The starting design is an 83-residue helical minibinder that sets its second and third helices against the target, a helix-turn-helix transcriptional regulator from Alphaproteobacteria.

Target sequence: MDIRKHVGRNVRRLRLGRRISQEVLALESDIDRTYMSGIERGISNPSVVLLSRLAKVLRVTVADLVTPSAEKEPAPKNLPRGRNVSQRGRKTKSRRK

Starting design: SEEERYYERRKRQFQEFLDYAIENGGFDEELKELMREYRDKYPMGSEENRQQRLQAMEDMSEYVIENAENPEEIREKLRRLRQ

Co-folded model of the target and the binder:
């Protein structure tokens, strides 16, 4: 029962970490868009084959998708980019454009 | 085709089931909105997608029953629709 919620959290976290939309993930995994939404919400019960497709696109293993990992890395909160500390600095070369 | 007629029957039964559950299952609005999304906007697709859509309808039906305030009544409605 609760495994569906763990899978959904893992898929969402990994997708956001790679900065791809739910629609792009569904397309790349050959999964129906509504079914993908259900996976991330913990409603769908995806087959091992579907989990394998997701893992391939997300560049992880099936084990990574089914392992509880809520504390490992929270989903990015507000932005689909920005994540590196080194990015925040320097480029201010007087930009300001 | 007979497969298309079967699918449409299952979709109609599912839509009627969700209408009943939305009104009678004691769900919060977030879940009701998700149920309406499954009812109204579920995509049409190829034969491969048809099988995934059937599975999605089954998964949603079980999720609804598991989370209803009155799961036995909700399950019985589903049984009656499938007779």
């Amino acid at each position: 029962m609760d495994i569906r919620k763990h899978v959904g959290r893992n898929v969402r976290r990994l997708r956001l970490g790679r900065r791809i939309s739910q629609e792009v993930l569904a397309l790349e995994s050959d999964i129906d868009r509504t079914y993908m939404s259900g996976i991330e919400r913990g409603i769908s019960n995806p087959s091992v084959v579907l989990l394998s497709r997701l893992a391939k696109v997300l560049r992880v293993t099936v084990a990574d998708l089914v392992t509880p990992s809520a504390e490992k890395e929270p989903a990015p909160k507000n932005l689909p980019r920005g994540r590196n500390v080194s990015q925040r600095g320097r480029k201010t070369k007087s930009r300001r454009k | 085709s007979e497969e298309e007629r079967y699918y449409e029957r299952r979709k109609r039964q599912f839509q009627e089931f969700l209408d009943y559950a939305i009104e009678n299952g004691g769900f919060d609005e977030e879940l009701k909105e998700l149920m309406r999304e499954y009812r109204d906007k579920y995509p049409m697709g190829s034969e491969e997608n048809r099988q995934q859509r059937l599975q999605a309808m089954e998964d949603m039906s079980e999720y609804v029953i598991e989370n209803a305030e009155n799961p036995e009544e909700i399950r019985e409605k589903l049984r009656r629709l499938r007779q």

On the binder's second helix, L34 rests against target R41 and I43, while Y38 and the loop residue Y42 meet target T34. Along the third helix, Q52 hydrogen-bonds to the backbone of target D32, Q55 and A56 lie against target Y35, and D59 reaches target Y35, S44 and N45. Binder M60 and Y63 cover target I43, and E66 pairs with target R4. Every structure and outcome here is computed, and none comes from a binding measurement.

Q: Binder P43 has no steady target contact, and E66 forms a salt bridge with target R4. What happens with P to H at position 43 and E to W at position 66?

A: Predicted affinity falls, and the starting design remains the current lead. No reliable binding pose emerges. Losing the salt bridge may matter, but either swap could be responsible.

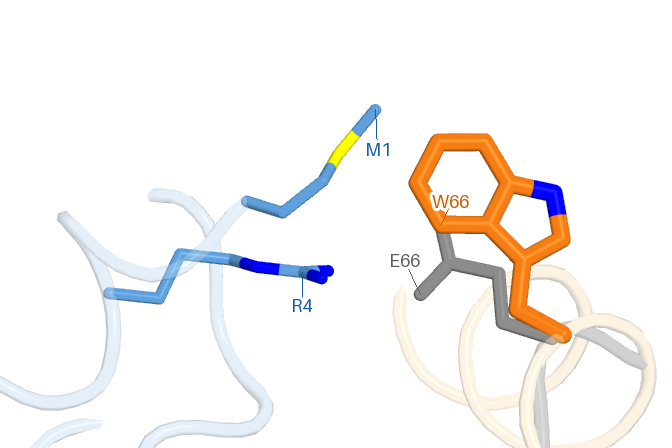
E to W at position 66, overlaid on the earlier pose, with the old side chain gray, the new one orange, and target M1 and R4 blue. Each close-up shows one of several predicted models, with close polar atoms joined by dashes; a bond that most other predictions lack is treated as absent in the text.

Q: Binder N49, on the third helix, has no lasting contact with the target. What about N to F at position 49?

A: This swap is predicted to boost binding greatly, and the design becomes the current lead. F49 lies across target D30, I31 and D32. The broad ring probably buries loop surface that the small, polar asparagine leaves exposed.

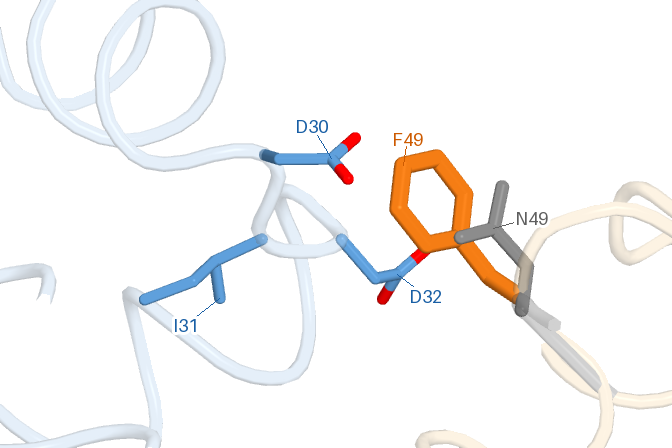
N to F at position 49, beside target D30, I31 and D32.

Q: Binder Y63 leans on target I43. How does Y to K at position 63 fare?

A: The design is expected to be a much weaker binder, and its placement becomes uncertain. A flexible, charged lysine likely covers isoleucine less well than a ring does.

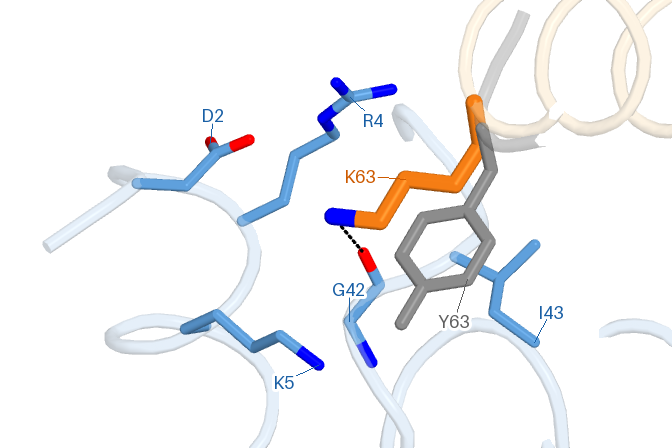
Y to K at position 63, near target R4, K5 and I43.

Q: Binder D59 hydrogen-bonds to target Y35 and the N45 backbone, and touches target S44. What follows from D to S at position 59?

A: Predicted affinity falls sharply, with no dependable pose. Serine is neutral and may be too short to keep those bonds.

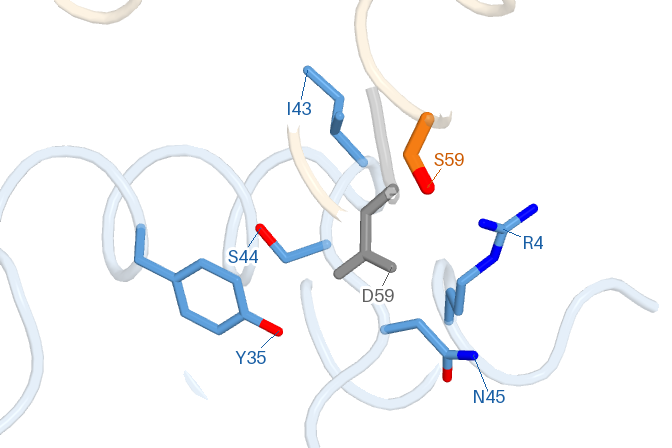
D to S at position 59, near target Y35, S44 and N45.

Q: Binder F49 covers the target loop from D30 to D32. What does F to A at position 49 do?

A: It is computed to be unfavorable. A49 loses hold of the loop, although binder E30 gains a salt bridge with target R41. A methyl group apparently cannot reach the surface the ring covers.

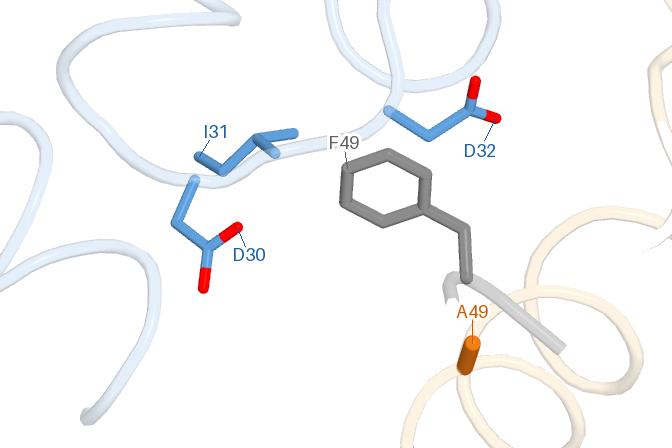
F to A at position 49, beside target D30, I31 and D32.

Q: Binder Q52 bonds to the backbone of target D30 and D32 and touches I31, while D59 bonds to target Y35 and N45. What comes of Q to T at position 52 with D to Q at position 59?

A: The pair is predicted to diminish binding greatly, and no trustworthy pose results. Both swaps alter the reach of hydrogen-bonding groups, a plausible cause, but their effects cannot be separated.

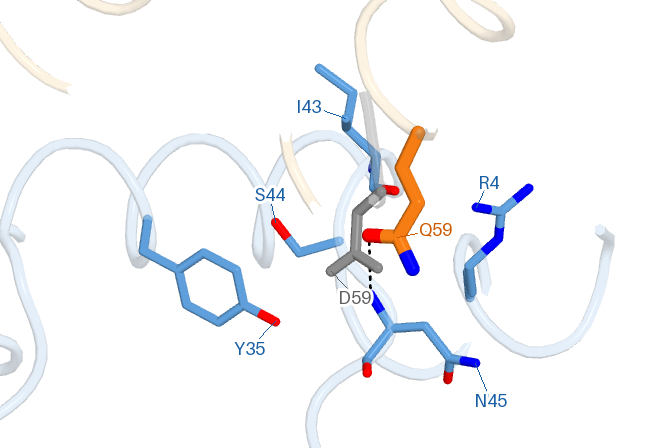
D to Q at position 59, near target Y35, S44 and N45.

Q: Binder E30 grazes target R41, K41 sits near the like-charged target R33, F49 covers the target loop, and Y63 meets target I43. What about E to T at position 30, K to R at position 41, F to L at position 49 and Y to F at position 63?

A: Predicted affinity falls steeply, and the binder has no clear placement. Trimming both aromatic contacts may contribute, though no swap is isolated.

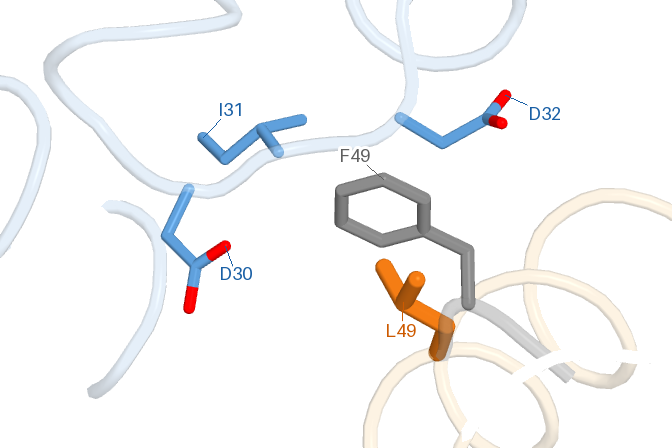
F to L at position 49, beside target D30, I31 and D32.

Q: Binder Y38 touches target T34, and Y63 touches target I43. How do Y to R at position 38 and Y to Q at position 63 fare?

A: They are computed to be strongly unfavorable, leaving the pose unresolved. Flexible polar chains probably replace the rings' packing poorly.

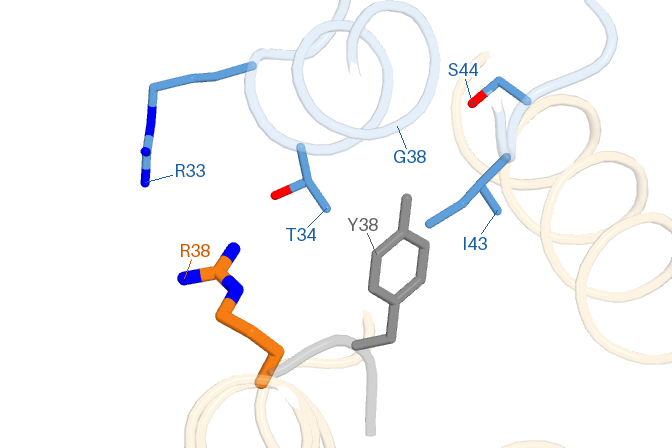
Y to R at position 38, overlaid on the earlier pose near target R33, T34 and I43.

Q: Binder Q55 rests on target Y35. What happens with Q to E at position 55?

A: The design is expected to be a weaker binder. E55 only brushes target Y35. The shape is similar, so the likely cost is placing a charge against the ring.

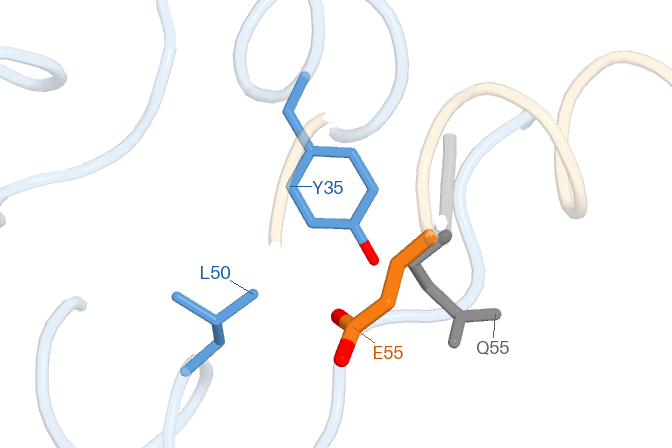
Q to E at position 55, near target Y35 and L50.

Q: Binder E30 grazes target R41, F49 covers the target loop, R53 pairs with target D32, and A56 meets target Y35. What follows from E to Y at position 30, F to M at position 49, R to K at position 53 and A to E at position 56?

A: Together they are predicted to diminish binding greatly, with no convincing pose. Losing the ring and crowding target Y35 are both possible causes.

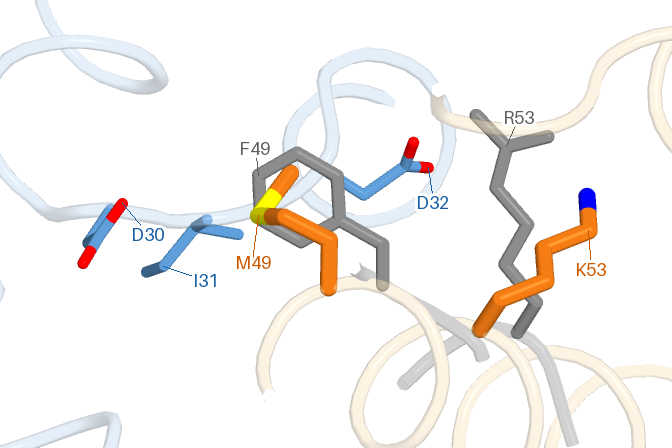
F to M at position 49 and R to K at position 53, beside target D30, I31 and D32.

Q: Binder E30 skims target R41, while L34 lies against target R41 and I43. What about E to Q at position 30 with L to N at position 34?

A: Predicted affinity falls. Q30 has no steady contact, and N34 hydrogen-bonds to target R41. That bond may not repay the lost nonpolar packing, though the missing charge could also count.

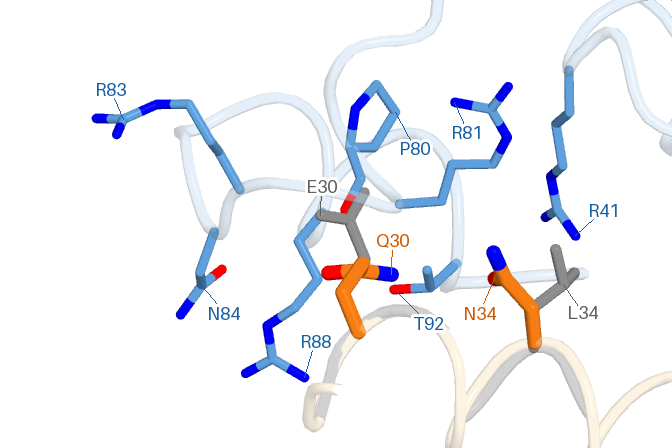
L to N at position 34 and E to Q at position 30, near target R41, R81 and R83, with the old binder overlaid on the new pose.

Q: Binder M44 sits in a loop without steady target contact. What does M to R at position 44 do?

A: Predicted affinity rises, making this the current lead. R44 has no steady contact either, while binder K41 replaces Y38 against target T34. These contacts do not clearly explain the gain.

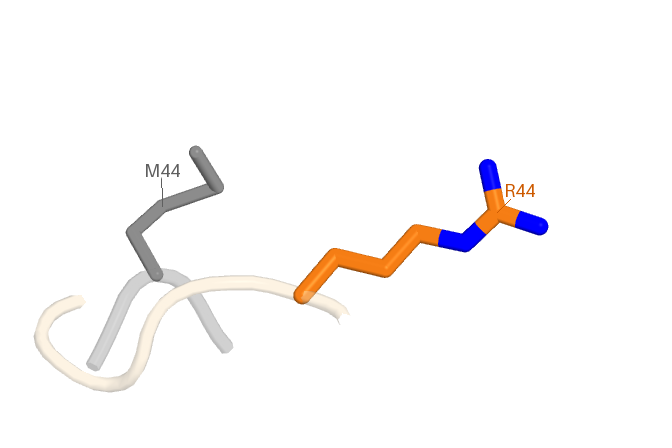
M to R at position 44, with the old binder overlaid on the new pose and no target residue close enough to draw.

Q: Binder M60 touches target I43, while K77, on the fourth helix, has no steady target contact. How do M to L at position 60 and K to E at position 77 fare?

A: They are computed to be favorable, and both join the current lead. L60 only grazes target I43, and binder P43 takes over from K41 at target T34. The contacts leave the reason, and the responsible swap, unclear.

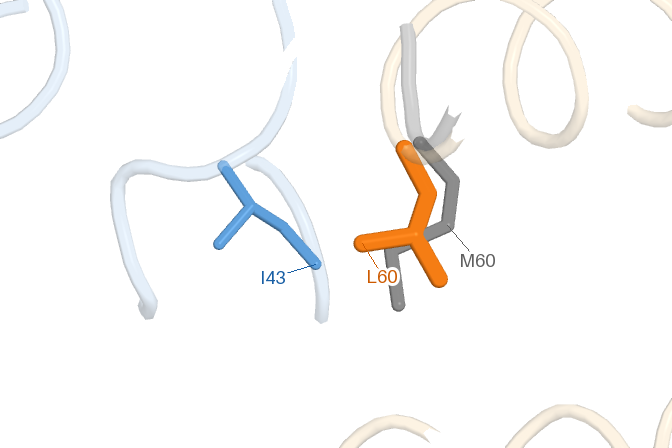
M to L at position 60, beside target I43.

Q: Binder Y63 still rests on target I43. What does Y to K at position 63 do in this new background?

A: Predicted affinity again falls sharply. K63 leaves target I43 and lies against target R4, suggesting charge repulsion on top of lost packing. Binder Y38 gains contacts with target T34, S37 and G38, while P43 and Q52 lose packing on target T34 and D32, respectively.

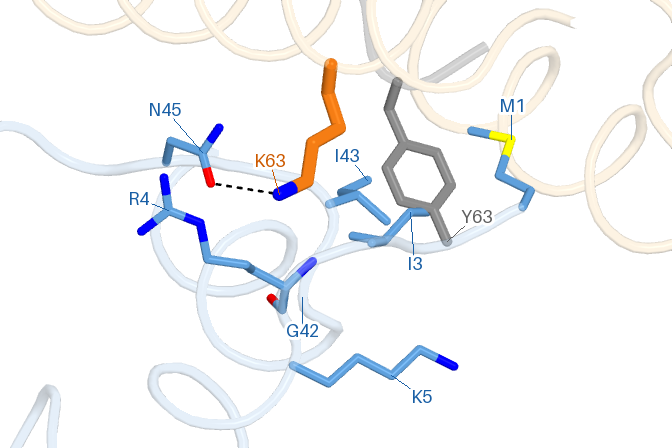
Y to K at position 63, near target R4, I43 and N45.

Q: Binder Y42 meets target T34, F49 and Q52 hold the target loop around D32, and A56 meets target Y35. What comes of Y to E at position 42, F to N at position 49, Q to L at position 52 and A to P at position 56?

A: The design is expected to be a far weaker binder and cannot be placed reliably. The swaps remove rings and hydrogen-bonding groups, and proline may distort the third helix.

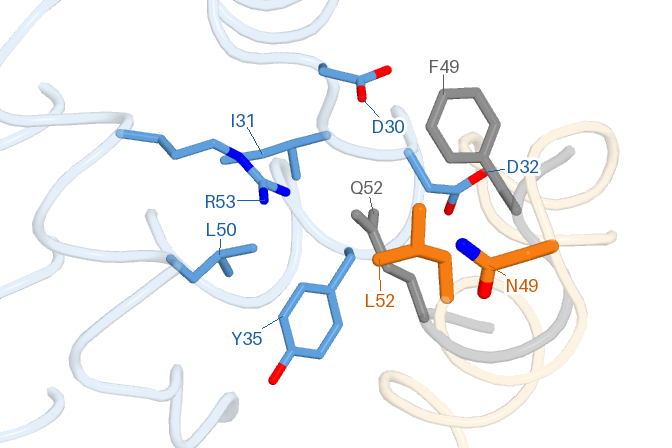
Q to L at position 52 and F to N at position 49, overlaid on the earlier pose near target D30, I31, D32 and Y35.

Q: Binder E37 pairs with target R41, F49 covers the target loop, and Q55 and A56 touch target Y35. What about E to Q at position 37, F to E at position 49, Q to R at position 55 and A to L at position 56?

A: The set is computed to be strongly unfavorable, with no settled pose. Glutamate beside target D30 and D32 is plausibly repelled, but the other swaps may share the blame.

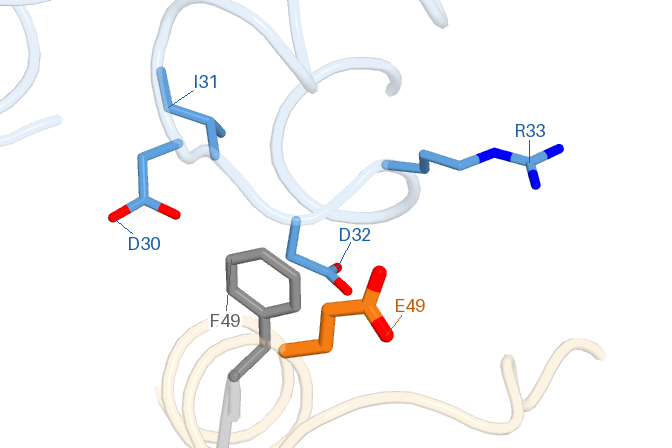
F to E at position 49, overlaid on the earlier pose near target D30, I31 and D32.

Q: Binder L18, K41 and G45 lack steady target contacts, while R53 forms a salt bridge with target D32. What follows from L to A at position 18, K to A at position 41, G to K at position 45 and R to Q at position 53?

A: The set is predicted to boost binding and enters the current lead. Q53 touches and hydrogen-bonds to target D32, and A41 brushes target T34. Binder E37 bonds to target S37 and Y38 to the target T34 backbone, while L34 and Y38 leave target I43 and Y42 leaves target T34. The new hydrogen bonds may outweigh the losses, but no single swap earns the credit.

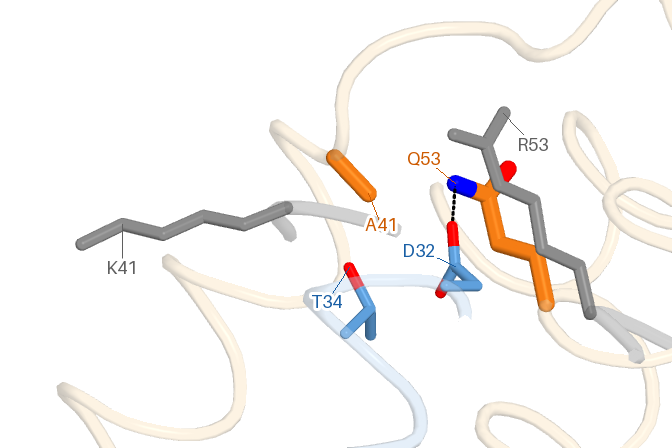
R to Q at position 53 and K to A at position 41, near target D32 and T34.

Q: Binder E30 and R44 now form salt bridges with target R41 and D32, respectively; F49 covers the target loop, and D59 touches target I43 and bonds to S44. How do E to S at position 30, R to Q at position 44, F to L at position 49 and D to L at position 59 fare?

A: Predicted affinity falls greatly. S30 merely skims target R41, Q44 hydrogen-bonds to target D32, L49 misses target D30, and L59 touches target S44 without bonding. Binder E48 also sits near the like-charged target D30. Lost charge pairs and poorer loop coverage probably add up.

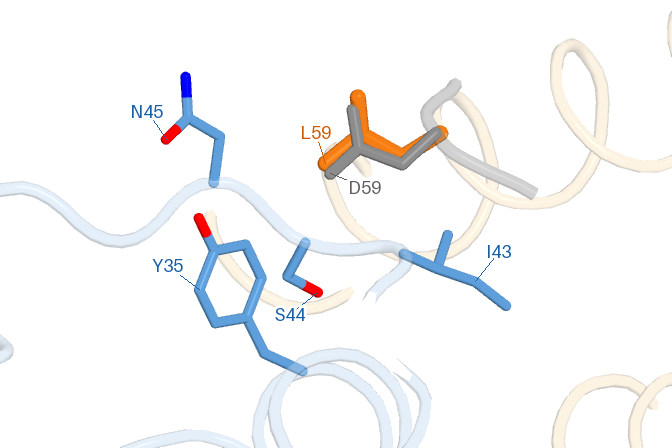
D to L at position 59, near target Y35, I43, S44 and N45.

The best design overall is the current lead, which carries A18, A41, R44, K45, F49, Q53, L60 and E77. It is expected to be a much stronger binder than the start, and its interface is modelled with confidence.

Final design: SEEERYYERRKRQFQEFADYAIENGGFDEELKELMREYRDAYPRKSEEFRQQQLQAMEDLSEYVIENAENPEEIREELRRLRQ

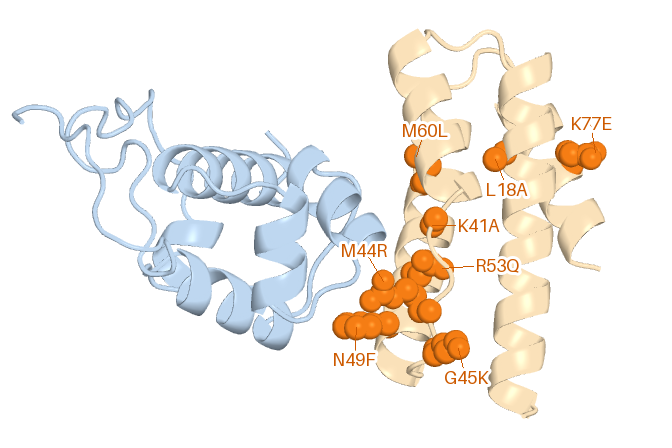
The final complex, with the target pale blue, the binder pale orange, and side chains that differ from the start as orange spheres.

The predictions favor a third helix with an aromatic ring toward each end: F49 over target D30, I31 and D32, and Y63 on target I43. Between them, they favor a hydrogen-bonding aspartate at position 59, near target S44, and neutral glutamine over glutamate at position 55, against target Y35. Single swaps support each of these choices.

Evidence from combined swaps is looser, but suggests keeping polar Q52 and Q53 at target D32, small A56 at target Y35, aromatic Y38 at target T34 and nonpolar L34 at target R41. In the final model, binder E30, R44 and E48 pair with target R41, D32 and R53, respectively. The predictions argue against shrinking position 49, shortening and neutralizing position 59, or putting lysine at position 63, beside target R4.